# Fitting an antibody to a BrnT family toxin

Let's begin with a tryptophan, the only one in our target, a BrnT family toxin from Alphaproteobacteria. It sits on a strand, in a site where phenylalanines, leucines and prolines mingle with acidic loop residues and the end of the chain.

Here is the target: MAFGDRIFEDDDHLLIPSIREVDGEERFKVVGIVEEKLFTGVFVWRGDLPRFISVRRSNKGEERTYRTAG

And here is our starting binder, an antibody Fv: VH: EVQLVESGGDLVKPGGSLKLSCAASGFTFSTMAMSWVRQTPDKRLEWVATIWNDNNFKYYPDTVKGRFTISRDNAKNTLYLQMSSLKSEDTAMYYCTRRNIRFGKGGYAFDYWGQGTSVTVSS VL: NIMMTQSPSSLAVSAGEKVTMNCKSSQSLLQSFFGKNYLAWYQQKPGQSPKLLIYWASTRYSGVPDRFTGSGSGTDFTLTISSVQTEDLAVYYCHQNSNFTYDTFGGGTKLEIK

Backbone model:
């Protein structure tokens, strides 16, 4: 199991669509807690499975969104 | 309580322009995806635009693409729809609606709708 | 584009009766990674805006009475009202949002109470 998949295990995760400007490929951000820390994964869907491009600690804006999204 | 209040609907002639507004309150506006959905006189619902919360990401169906522009001002908690080159088939009640980006909070469905603002395009 | 077809277009029943209405999509709405069908149902009473009833095909939205049940998976979905109340007079719409970038509604089912 890739580390990024663990972000989806947060039942309160955020899923935010994102597009690369040039190629039009649909990218997504998933924001969620893993081991008491907030992570952001950038991924694309391959079929029904996520393929992560990057996984990093969430920045302050993403943390604020995670706390305040209803 | 969540409130969405649309305004700006009017009677306009074909080829005209109109800007709709939606004032939001009772939730953190900047964290929600916002959409416009219209209901035509035959009571059919048609999605017309979506703007996502933090990257100004916009989507439109082909029926309005190039003629309508969705925008938001997060500091004012306001959603807009700029309509141009209006046609008679754009006649509808226009609803402001939101969807939550949090998993498990409404399945990304439209969980709150405003009362609508009426647009009539007629000669 | 995912097309949504609802049936019947209208029906009339007496209060207390069971009602079933159907929604079909032209493509599967199941996202198998989450195990969720991205299908929603809305109720629109006369003179009101639509209200969310059901999401993920079968999950009742907050405050929705137990008599409303959503079911189905893939391309075939059903909304059932187990014992219709007079306040259930409305048009019911299904909606797909499986790709987040394009939303499609069914044509609606009008429920009347005799």
């Amino acid at each position: 199991m890739a580390f990024g998949d663990r972000i989806f295990e947060d039942d309160d995760h955020l899923l935010i669509p994102s597009i690369r400007e040039v190629d039009g490929e649909e990218r997504f951000k998933v924001v969620g807690i893993v081991e008491e820390k907030l992570f952001t994964g950038v991924f694309v869907w391959r079929g029904d499975l996520p393929r992560f491009i990057s996984v990093r600690r969430s920045n302050k804006g993403e943390e604020r969104t995670y706390r305040t999204a209803g | 309580e969540v409130q969405l209040v649309e305004s700006g609907g009017d009677l306009v002639k074909p080829g005209g322009s109109l800007k709709l507004s939606c004032a939001a309150s009772g939730f953190t506006f900047s964290t929600m995806a916002m959409s416009w959905v219209r209901q035509t006189p035959d009571k059919r619902l048609e999605w017309v635009a979506t703007i996502w919360n933090d990257n100004n990401f916009k989507y439109y169906p082909d029926t309005v693409k190039g003629r309508f522009t969705i925008s938001r001002d997060n500091a004012k908690n306001t959603l807009y729809l700029q309509m141009s080159s209006l046609k008679s088939e754009d006649t509808a009640m226009y609803y402001c609606t939101r969807r939550n980006i949090r998993f498990g909070k409404g399945g990304y469905a439209f969980d709150y709708w405003g009362q609508g603002t009426s647009v009539t395009v007629s000669s | 584009n995912i097309m949504m077809t609802q049936s019947p277009s209208s029906l009339a029943v007496s209060a207390g009766e069971k009602v079933t209405m159907n929604c079909k999509s032209s493509q599967s709405l199941l996202q198998s990674f989450f195990g969720k069908n991205y299908l929603a149902w809305y109720q629109q009473k006369p003179g009101q805006s639509p209200k969310l009833l059901i999401y993920w095909a079968s999950t009742r939205y907050s405050g929705v009475p137990d008599r409303f049940t959503g079911s189905g998976s893939g391309t075939d979905f059903t909304l059932t009202i187990s014992s219709v109340q007079t306040e259930d007079l409305a048009v019911y719409y299904c909606h797909q949002n499986s790709n987040f970038t394009y939303d499609t509604f069914g044509g609606g089912t009008k429920l009347e109470i005799k």

Every structure and binding outcome we discuss is computed, and none is measured. Numbering runs sequentially along each chain and follows no antibody scheme. I call binder residues heavy-chain or light-chain; numbered residues without either label belong to the target.

At the outset, CDR-L1 covers that tryptophan, Trp45, while CDR-H3 pairs its backbone with the strand at Leu15 and reaches the target's tail. Each variant is compared with the parent sequence, meaning the best design so far.

## 1. Heavy-chain Phe57 to Ser, light-chain Thr101 to Ile

The phenylalanine, in CDR-H2, lies against target Ser18 and Ile19. The threonine, in CDR-L3, only grazes Glu26.

Predicted binding is stronger, and both edits enter the parent sequence. The serine hydrogen-bonds to the Pro17 backbone, and the isoleucine settles against Pro17 and Phe28. Nearby, light-chain Phe100 now reaches Trp45. Less bulk beside the loop or better cover of nonpolar surface could explain the gain.

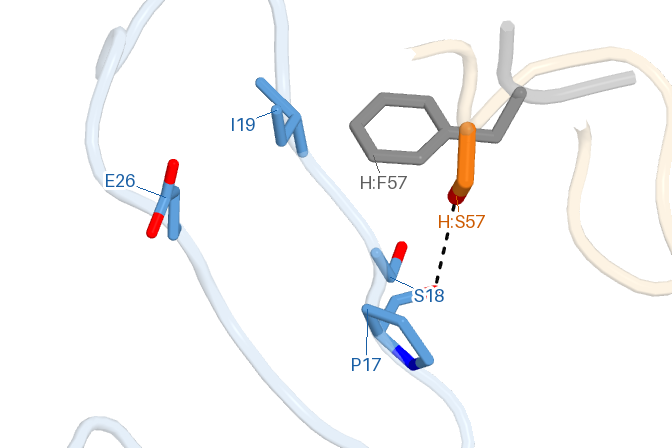
Heavy-chain Phe57 to Ser, with the old side chain gray, the new one orange, and target Pro17, Ser18, Ile19 and Glu26 blue. In every panel, a dashed line is a polar contact in that particular model; the text goes by what most predictions agree on, which may be fewer bonds.

## 2. Heavy-chain Phe103 to Ile, light-chain Gln31 to His

In CDR-H3, the phenylalanine touches His13 and pairs with its backbone. In CDR-L1, the glutamine meets Trp45 and Asp48, hydrogen-bonding to the latter's backbone.

We get a predicted gain and keep both edits. The isoleucine spans His13 and Leu15, and the histidine stays against Trp45 and Asp48. The old hydrogen bonds go, but heavy-chain Tyr108 gains one to the Leu15 backbone. A closer fit around Leu15 may outweigh what is lost.

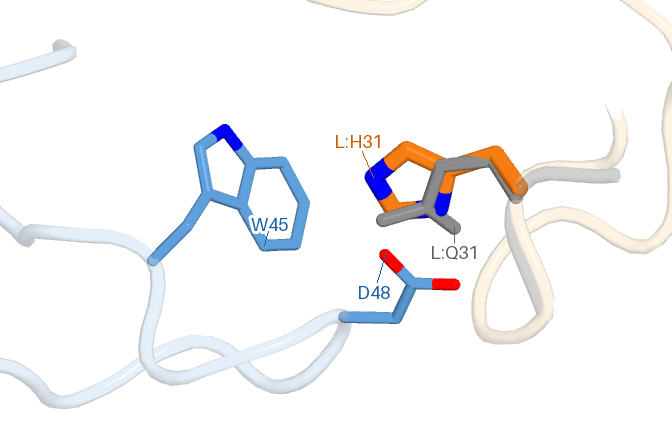
Light-chain Gln31 to His, beside target Trp45 and Asp48.

## 3. Heavy-chain Trp52 to Tyr, heavy-chain Gly104 to Arg

This CDR-H2 tryptophan rests on Ile16 and Pro17, while the CDR-H3 glycine has no lasting contact.

Predicted binding hardly moves, so the parent sequence stays. Tyrosine covers the same residues, and arginine forms a salt bridge with Asp11. Why no reward? Perhaps the bridge only repays the cost of ordering a long side chain and displacing water.

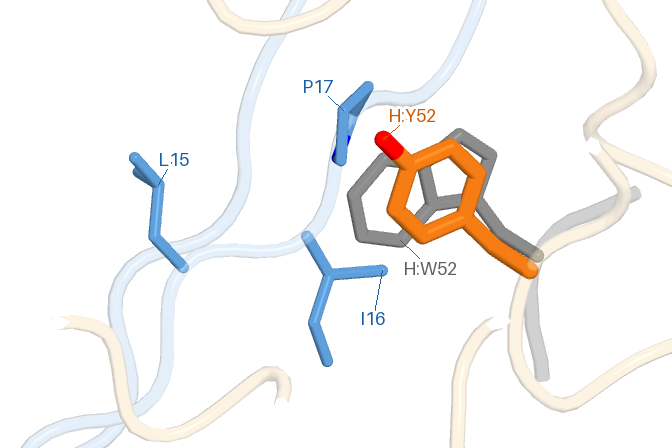
Heavy-chain Trp52 to Tyr, beside target Leu15, Ile16 and Pro17.

## 4. Heavy-chain Arg102 to His, light-chain Phe34 to Tyr

The CDR-H3 arginine lies along Leu14 and hydrogen-bonds to the backbones of Asp12, Tyr66 and Ala69. The CDR-L1 phenylalanine touches Phe8, Leu15 and Trp45.

This is a predicted loss, and we drop the pair. The tyrosine adds a hydrogen bond to His13, but the histidine loses the links to Tyr66 and Ala69. The backbone bond between heavy-chain Ile101 and target Leu15 also disappears. Histidine is probably too short to join the Asp12 loop to the target's far end.

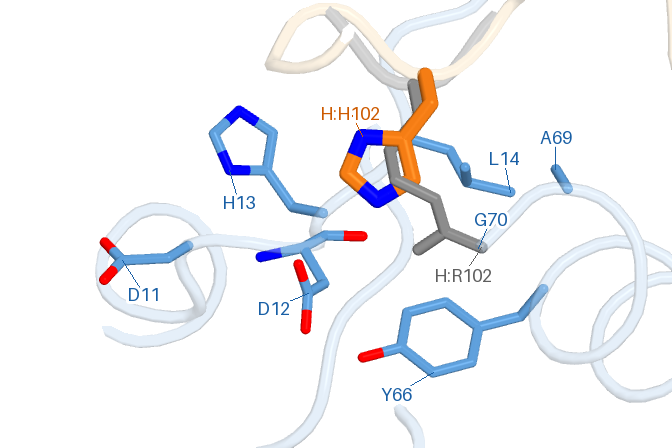
Heavy-chain Arg102 to His, among target Asp12, Leu14, Tyr66 and Ala69.

## 5. Heavy-chain Trp52 to Met, light-chain Phe34 to Ile

Now we replace two aromatics, the tryptophan over Ile16 and Pro17 and the phenylalanine against Phe8, Leu15 and Trp45.

The prediction is essentially level, and neither edit is kept. Methionine retains Pro17, while isoleucine merely brushes Trp45. New contacts elsewhere, including heavy-chain Tyr108 against target Pro17, may compensate.

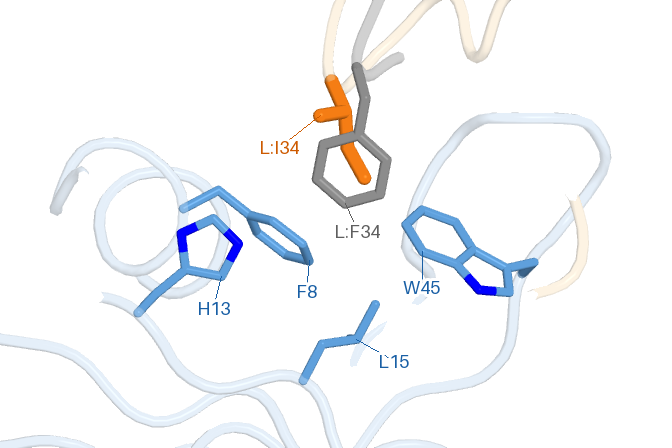
Light-chain Phe34 to Ile, with target Phe8, His13, Leu15 and Trp45.

## 6. Light-chain Phe34 to Tyr, light-chain Ser98 to Arg

Take that same phenylalanine, on Phe8, Leu15 and Trp45, together with a CDR-L3 serine that makes no stable contact.

Here predicted binding is stronger, and both edits go forward. Tyrosine preserves the ring's contacts and hydrogen-bonds to His13, while arginine forms a salt bridge with Asp48. The likely benefit is adding polar partners while keeping the nonpolar patch covered, though we cannot divide the credit.

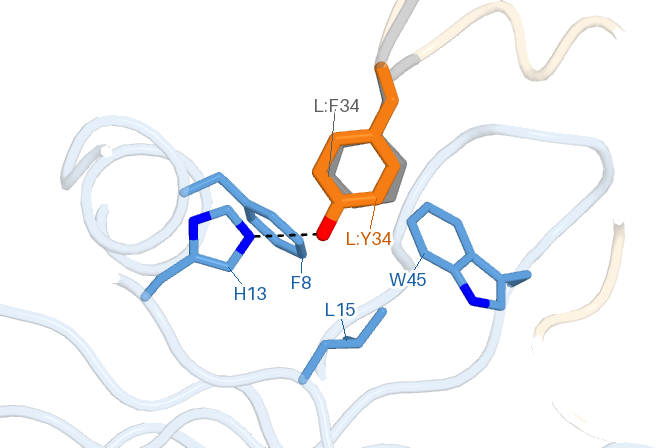
Light-chain Phe34 to Tyr, with target Phe8, His13, Leu15 and Trp45.

## 7. Heavy-chain Ile103 to Gln, light-chain Phe100 to Ile

The heavy-chain isoleucine sits against His13 and Leu15. The CDR-L3 phenylalanine reaches across Leu15, Phe28 and Trp45.

Predicted binding is weaker, so we keep the parent sequence. Glutamine only skims His13, and the new isoleucine trades Trp45 for Pro17. Heavy-chain Tyr108 also loses its hydrogen bond to Leu15. Both edits give up nonpolar contacts, and either could be responsible.

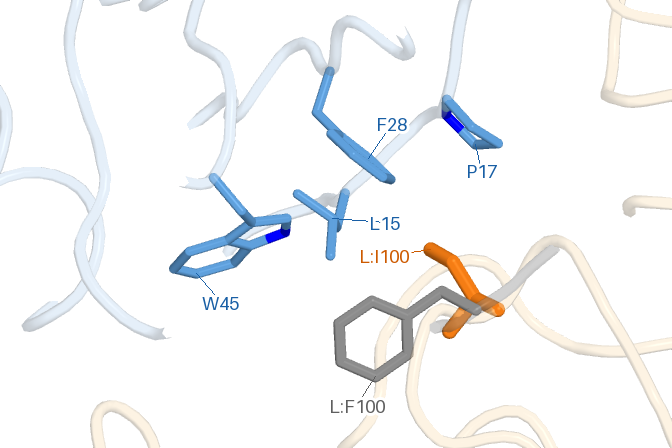
Light-chain Phe100 to Ile, among target Leu15, Pro17, Phe28 and Trp45.

## 8. Heavy-chain Thr31 to Ser, heavy-chain Asn55 to Gly

The CDR-H1 threonine touches Thr68 and Ala69, and the CDR-H2 asparagine has no consistent partner.

We see no real change in predicted binding and move on without them. Serine holds only Ala69, and glycine engages nothing, suggesting that the threonine's methyl group contributes little.

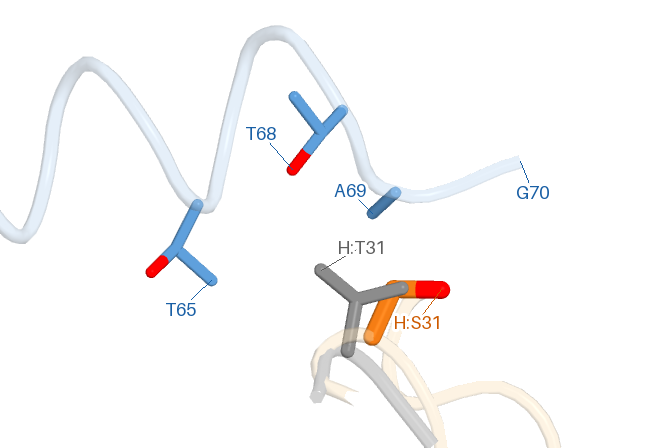
Heavy-chain Thr31 to Ser, near target Thr65, Thr68, Ala69 and Gly70.

## 9. Heavy-chain Thr31 to Ser, heavy-chain Gly104 to Arg

Again we trim the threonine beside Thr68 and Ala69, this time also replacing the glycine that now grazes Asp11.

The variant is predicted to bind about as well as the parent sequence, which stays. Serine hydrogen-bonds to Thr68, and arginine leans on Asp11 and His13 without a salt bridge. Its earlier pairing with Asp11 therefore looks easily lost.

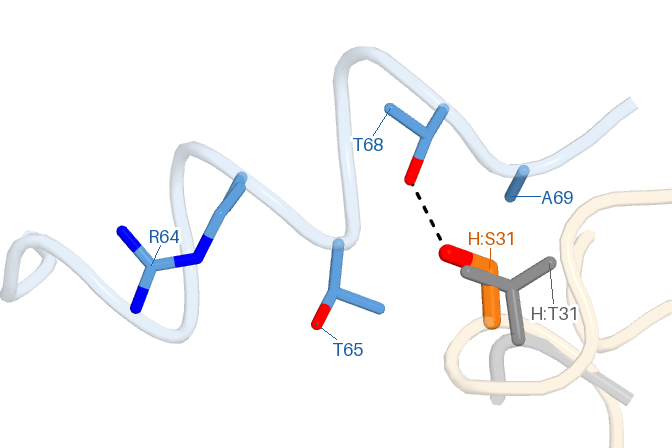
Heavy-chain Thr31 to Ser, near target Arg64, Thr65, Thr68 and Ala69.

## 10. Heavy-chain Lys105 to Arg, light-chain Phe33 to Tyr

The CDR-H3 lysine hydrogen-bonds to the backbone of the terminal Gly70. The CDR-L1 phenylalanine nestles among Phe8, Trp45 and Pro50.

Predicted binding holds steady, and neither edit is adopted. Both residues keep those contacts; arginine adds a salt bridge with Asp12, and tyrosine touches Leu49 and hydrogen-bonds to Asp5. The contacts alone don't explain why these additions bring nothing.

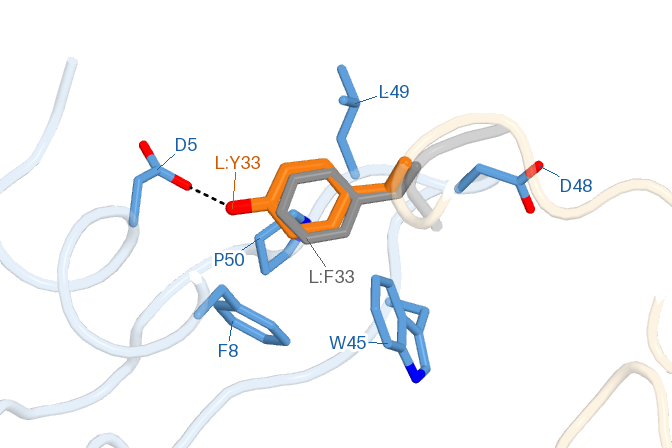
Light-chain Phe33 to Tyr, with target Asp5, Phe8, Trp45, Leu49 and Pro50.

## 11. Heavy-chain Thr31 to Ser, light-chain Phe33 to Tyr

These familiar edits change the threonine on Thr68 and Ala69 and the ring on Phe8, Trp45 and Pro50.

The predicted result is a tie, leaving the parent sequence in place. The hydrogen bonds to Thr68 and Asp5 return, while heavy-chain Ile103 slips off Leu15. Water may satisfy those polar groups about as well as the binder does.

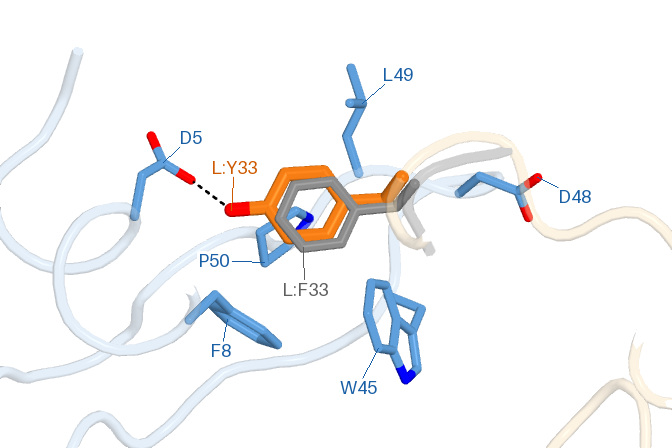
Light-chain Phe33 to Tyr, beside target Asp5, Phe8, Trp45 and Pro50.

## 12. Heavy-chain Ile101 to Val, light-chain Phe100 to Ser

The CDR-H3 isoleucine contacts Leu14 and Ala69 and pairs with the Leu15 backbone. The phenylalanine, remember, covers Leu15, Phe28 and Trp45.

A predicted loss follows, and the pair is set aside. Valine keeps the backbone bond and shifts its contact to Ile16, but serine manages only a faint touch on Phe28. I suspect the missing ring, since a small polar side chain cannot cover that hydrophobic surface.

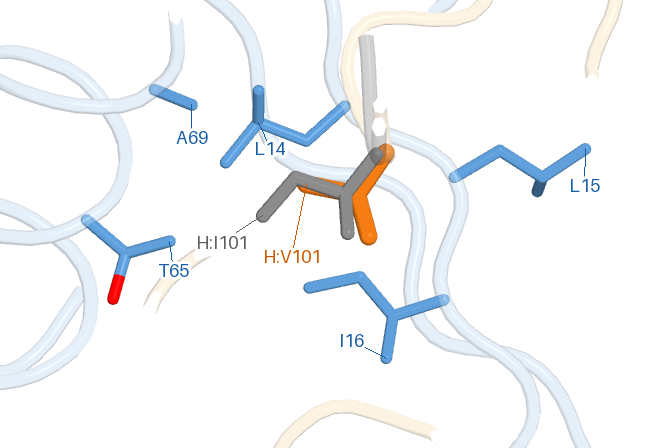
Heavy-chain Ile101 to Val, with target Leu14, Leu15, Ile16 and Ala69.

## 13. Heavy-chain Arg102 to Tyr, light-chain Arg98 to Tyr

The heavy-chain arginine links the backbones of Asp12, Tyr66 and Ala69, and the light-chain arginine pairs with the charge of Asp48.

Predicted binding is far weaker, and neither edit survives. The heavy-chain tyrosine still bonds to Tyr66 and Ala69 but loses Asp12. Its neighbour, heavy-chain Ile101, lets go of Leu14, Ala69 and the Leu15 backbone. At Asp48, a hydrogen bond replaces the salt bridge. Probably we pay both for disturbing CDR-H3 and for removing positive charge from an acidic site.

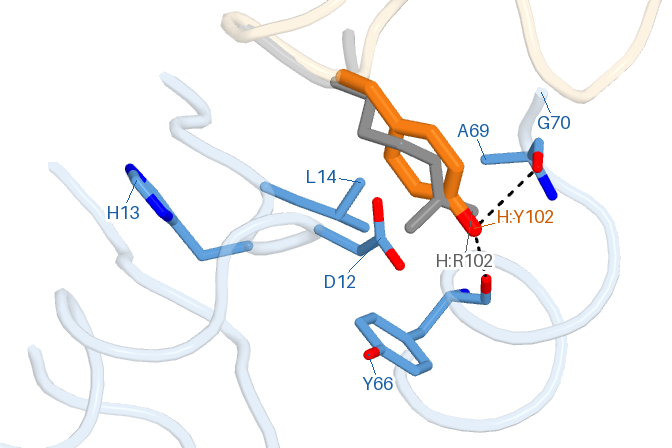
Heavy-chain Arg102 to Tyr, among target Asp12, Leu14, Tyr66 and Ala69.

## 14. Heavy-chain Tyr108 to Phe, light-chain Phe33 to Val

The CDR-H3 tyrosine lies on Leu15 and hydrogen-bonds to its backbone. The light-chain ring meets Phe8, Trp45 and Pro50.

There is little predicted difference, and the parent sequence stands. The new phenylalanine keeps the Leu15 contact without the hydrogen bond, and valine moves over to Asp48 and Leu49. Neither the hydroxyl nor the light-chain ring appears essential in this combination.

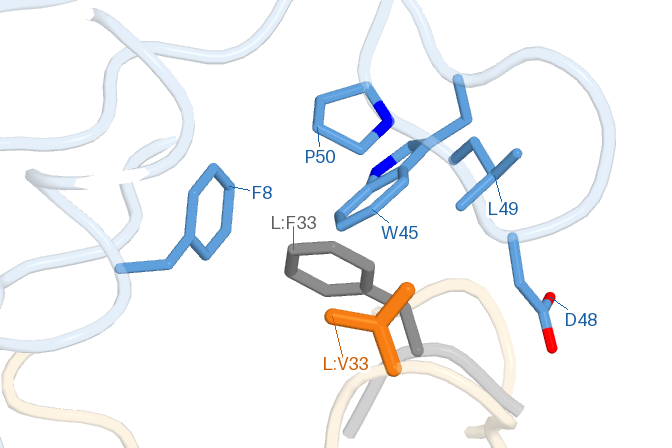
Light-chain Phe33 to Val, with target Phe8, Trp45, Asp48, Leu49 and Pro50.

## 15. Heavy-chain Lys58 to Ile, heavy-chain Ile101 to Val

The CDR-H2 lysine has no settled contact. The CDR-H3 isoleucine touches Leu14 and Ala69 and bonds to the Leu15 backbone.

Predicted binding is about the same, so nothing carries forward. The CDR-H2 position stays disengaged, while valine touches Leu14 and Ile16 and preserves the backbone bond. Valine seems tolerated, which points more firmly to light-chain Phe100 to Ser as the trouble in variant 12.

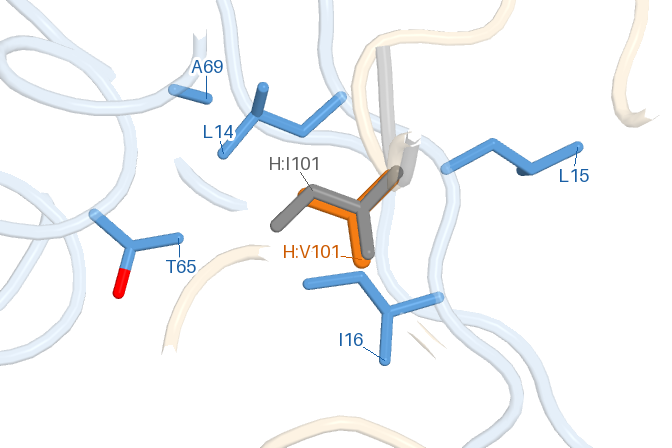
Heavy-chain Ile101 to Val, beside target Leu14, Leu15, Ile16 and Ala69.

## 16. Heavy-chain Trp52 to Tyr, light-chain Ile101 to Thr

The tryptophan covers Ile16 and Pro17. The isoleucine, reverting here to its starting identity, touches Pro17, Glu26 and Phe28.

The prediction comes out even, and we retain the parent sequence. Tyrosine keeps Pro17, while threonine keeps the isoleucine's partners and hydrogen-bonds to Glu26. This mixed surface apparently suits either branched side chain.

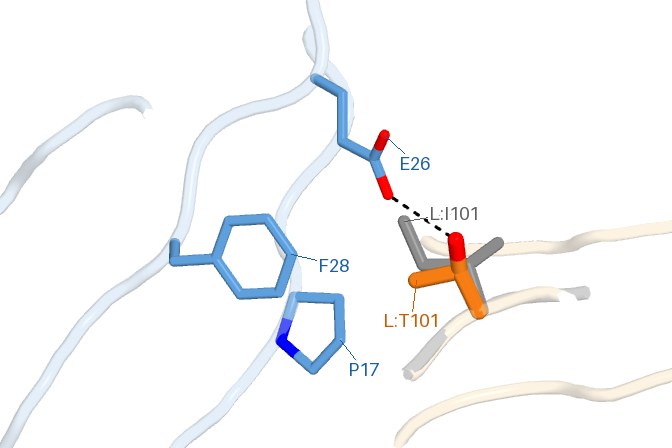
Light-chain Ile101 to Thr, with target Pro17, Glu26 and Phe28.

## 17. Heavy-chain Ser57 to Gly, light-chain Leu30 to Ile

The serine hydrogen-bonds to the Pro17 backbone, and the CDR-L1 leucine just brushes Asp48.

Predicted binding scarcely shifts, and neither edit stays. Glycine loses the hydrogen bond, while isoleucine remains marginal. Taken with variant 16, this hints that our first predicted gain owes something to simply removing the bulky heavy-chain Phe57, although no variant isolates that.

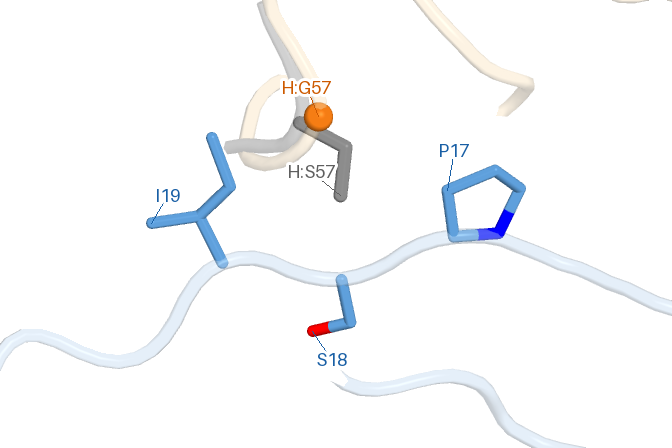
Heavy-chain Ser57 to Gly, near target Pro17, Ser18 and Ile19.

## 18. Heavy-chain Asn53 to Gly, light-chain Phe33 to Val

The CDR-H2 asparagine lightly touches Ile16 and Thr65, and the phenylalanine sits among Phe8, Trp45 and Pro50.

This pair gives a predicted loss and is discarded. Glycine makes no lasting contact, valine again moves to Asp48 and Leu49, and heavy-chain Ile101 loses its backbone bond to Leu15. Since variant 14 tolerates this valine, suspicion falls on the glycine or the combination, perhaps through loosening of the heavy-chain loops.

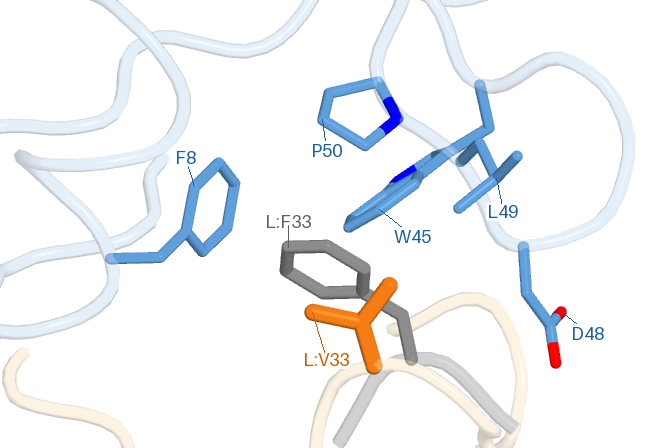
Light-chain Phe33 to Val, beside target Phe8, Trp45, Asp48, Leu49 and Pro50.

## What this target wants from a binder

Our best design is variant 6, with far stronger predicted binding than the start. It carries heavy-chain Phe57 to Ser and Phe103 to Ile, plus light-chain Gln31 to His, Phe34 to Tyr, Ser98 to Arg and Thr101 to Ile.

Here is its sequence: VH: EVQLVESGGDLVKPGGSLKLSCAASGFTFSTMAMSWVRQTPDKRLEWVATIWNDNNSKYYPDTVKGRFTISRDNAKNTLYLQMSSLKSEDTAMYYCTRRNIRIGKGGYAFDYWGQGTSVTVSS VL: NIMMTQSPSSLAVSAGEKVTMNCKSSQSLLHSFYGKNYLAWYQQKPGQSPKLLIYWASTRYSGVPDRFTGSGSGTDFTLTISSVQTEDLAVYYCHQNRNFIYDTFGGGTKLEIK

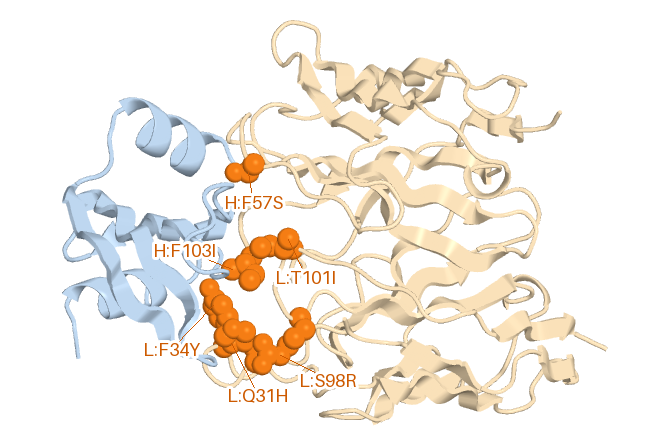
The whole final complex, with the target pale blue, the binder pale orange, and side chains that differ from the start as orange spheres.

So what should you take away? The predictions favor a CDR-H3 seated along the Leu15 strand, with isoleucine or valine at heavy-chain 101, a nonpolar isoleucine at heavy-chain 103, and a long hydrogen-bond donor, arginine, at heavy-chain 102. Every variant that breaks the backbone pairing with Leu15 shows a predicted loss.

Around Trp45, they favor an aromatic ring at light-chain 100, along with the pairing of light-chain Tyr34 facing target His13 and light-chain Arg98 facing target Asp48. A small residue suits heavy-chain 57, and there appears to be latitude at heavy-chain positions 31, 52, 104 and 105.

Extra polar contacts to Asp5, Asp11 or Thr68 bring no predicted gain. Above all, the predictions argue against replacing heavy-chain Arg102, shrinking light-chain Phe100, or unsettling the loops that hold the binder against Leu15.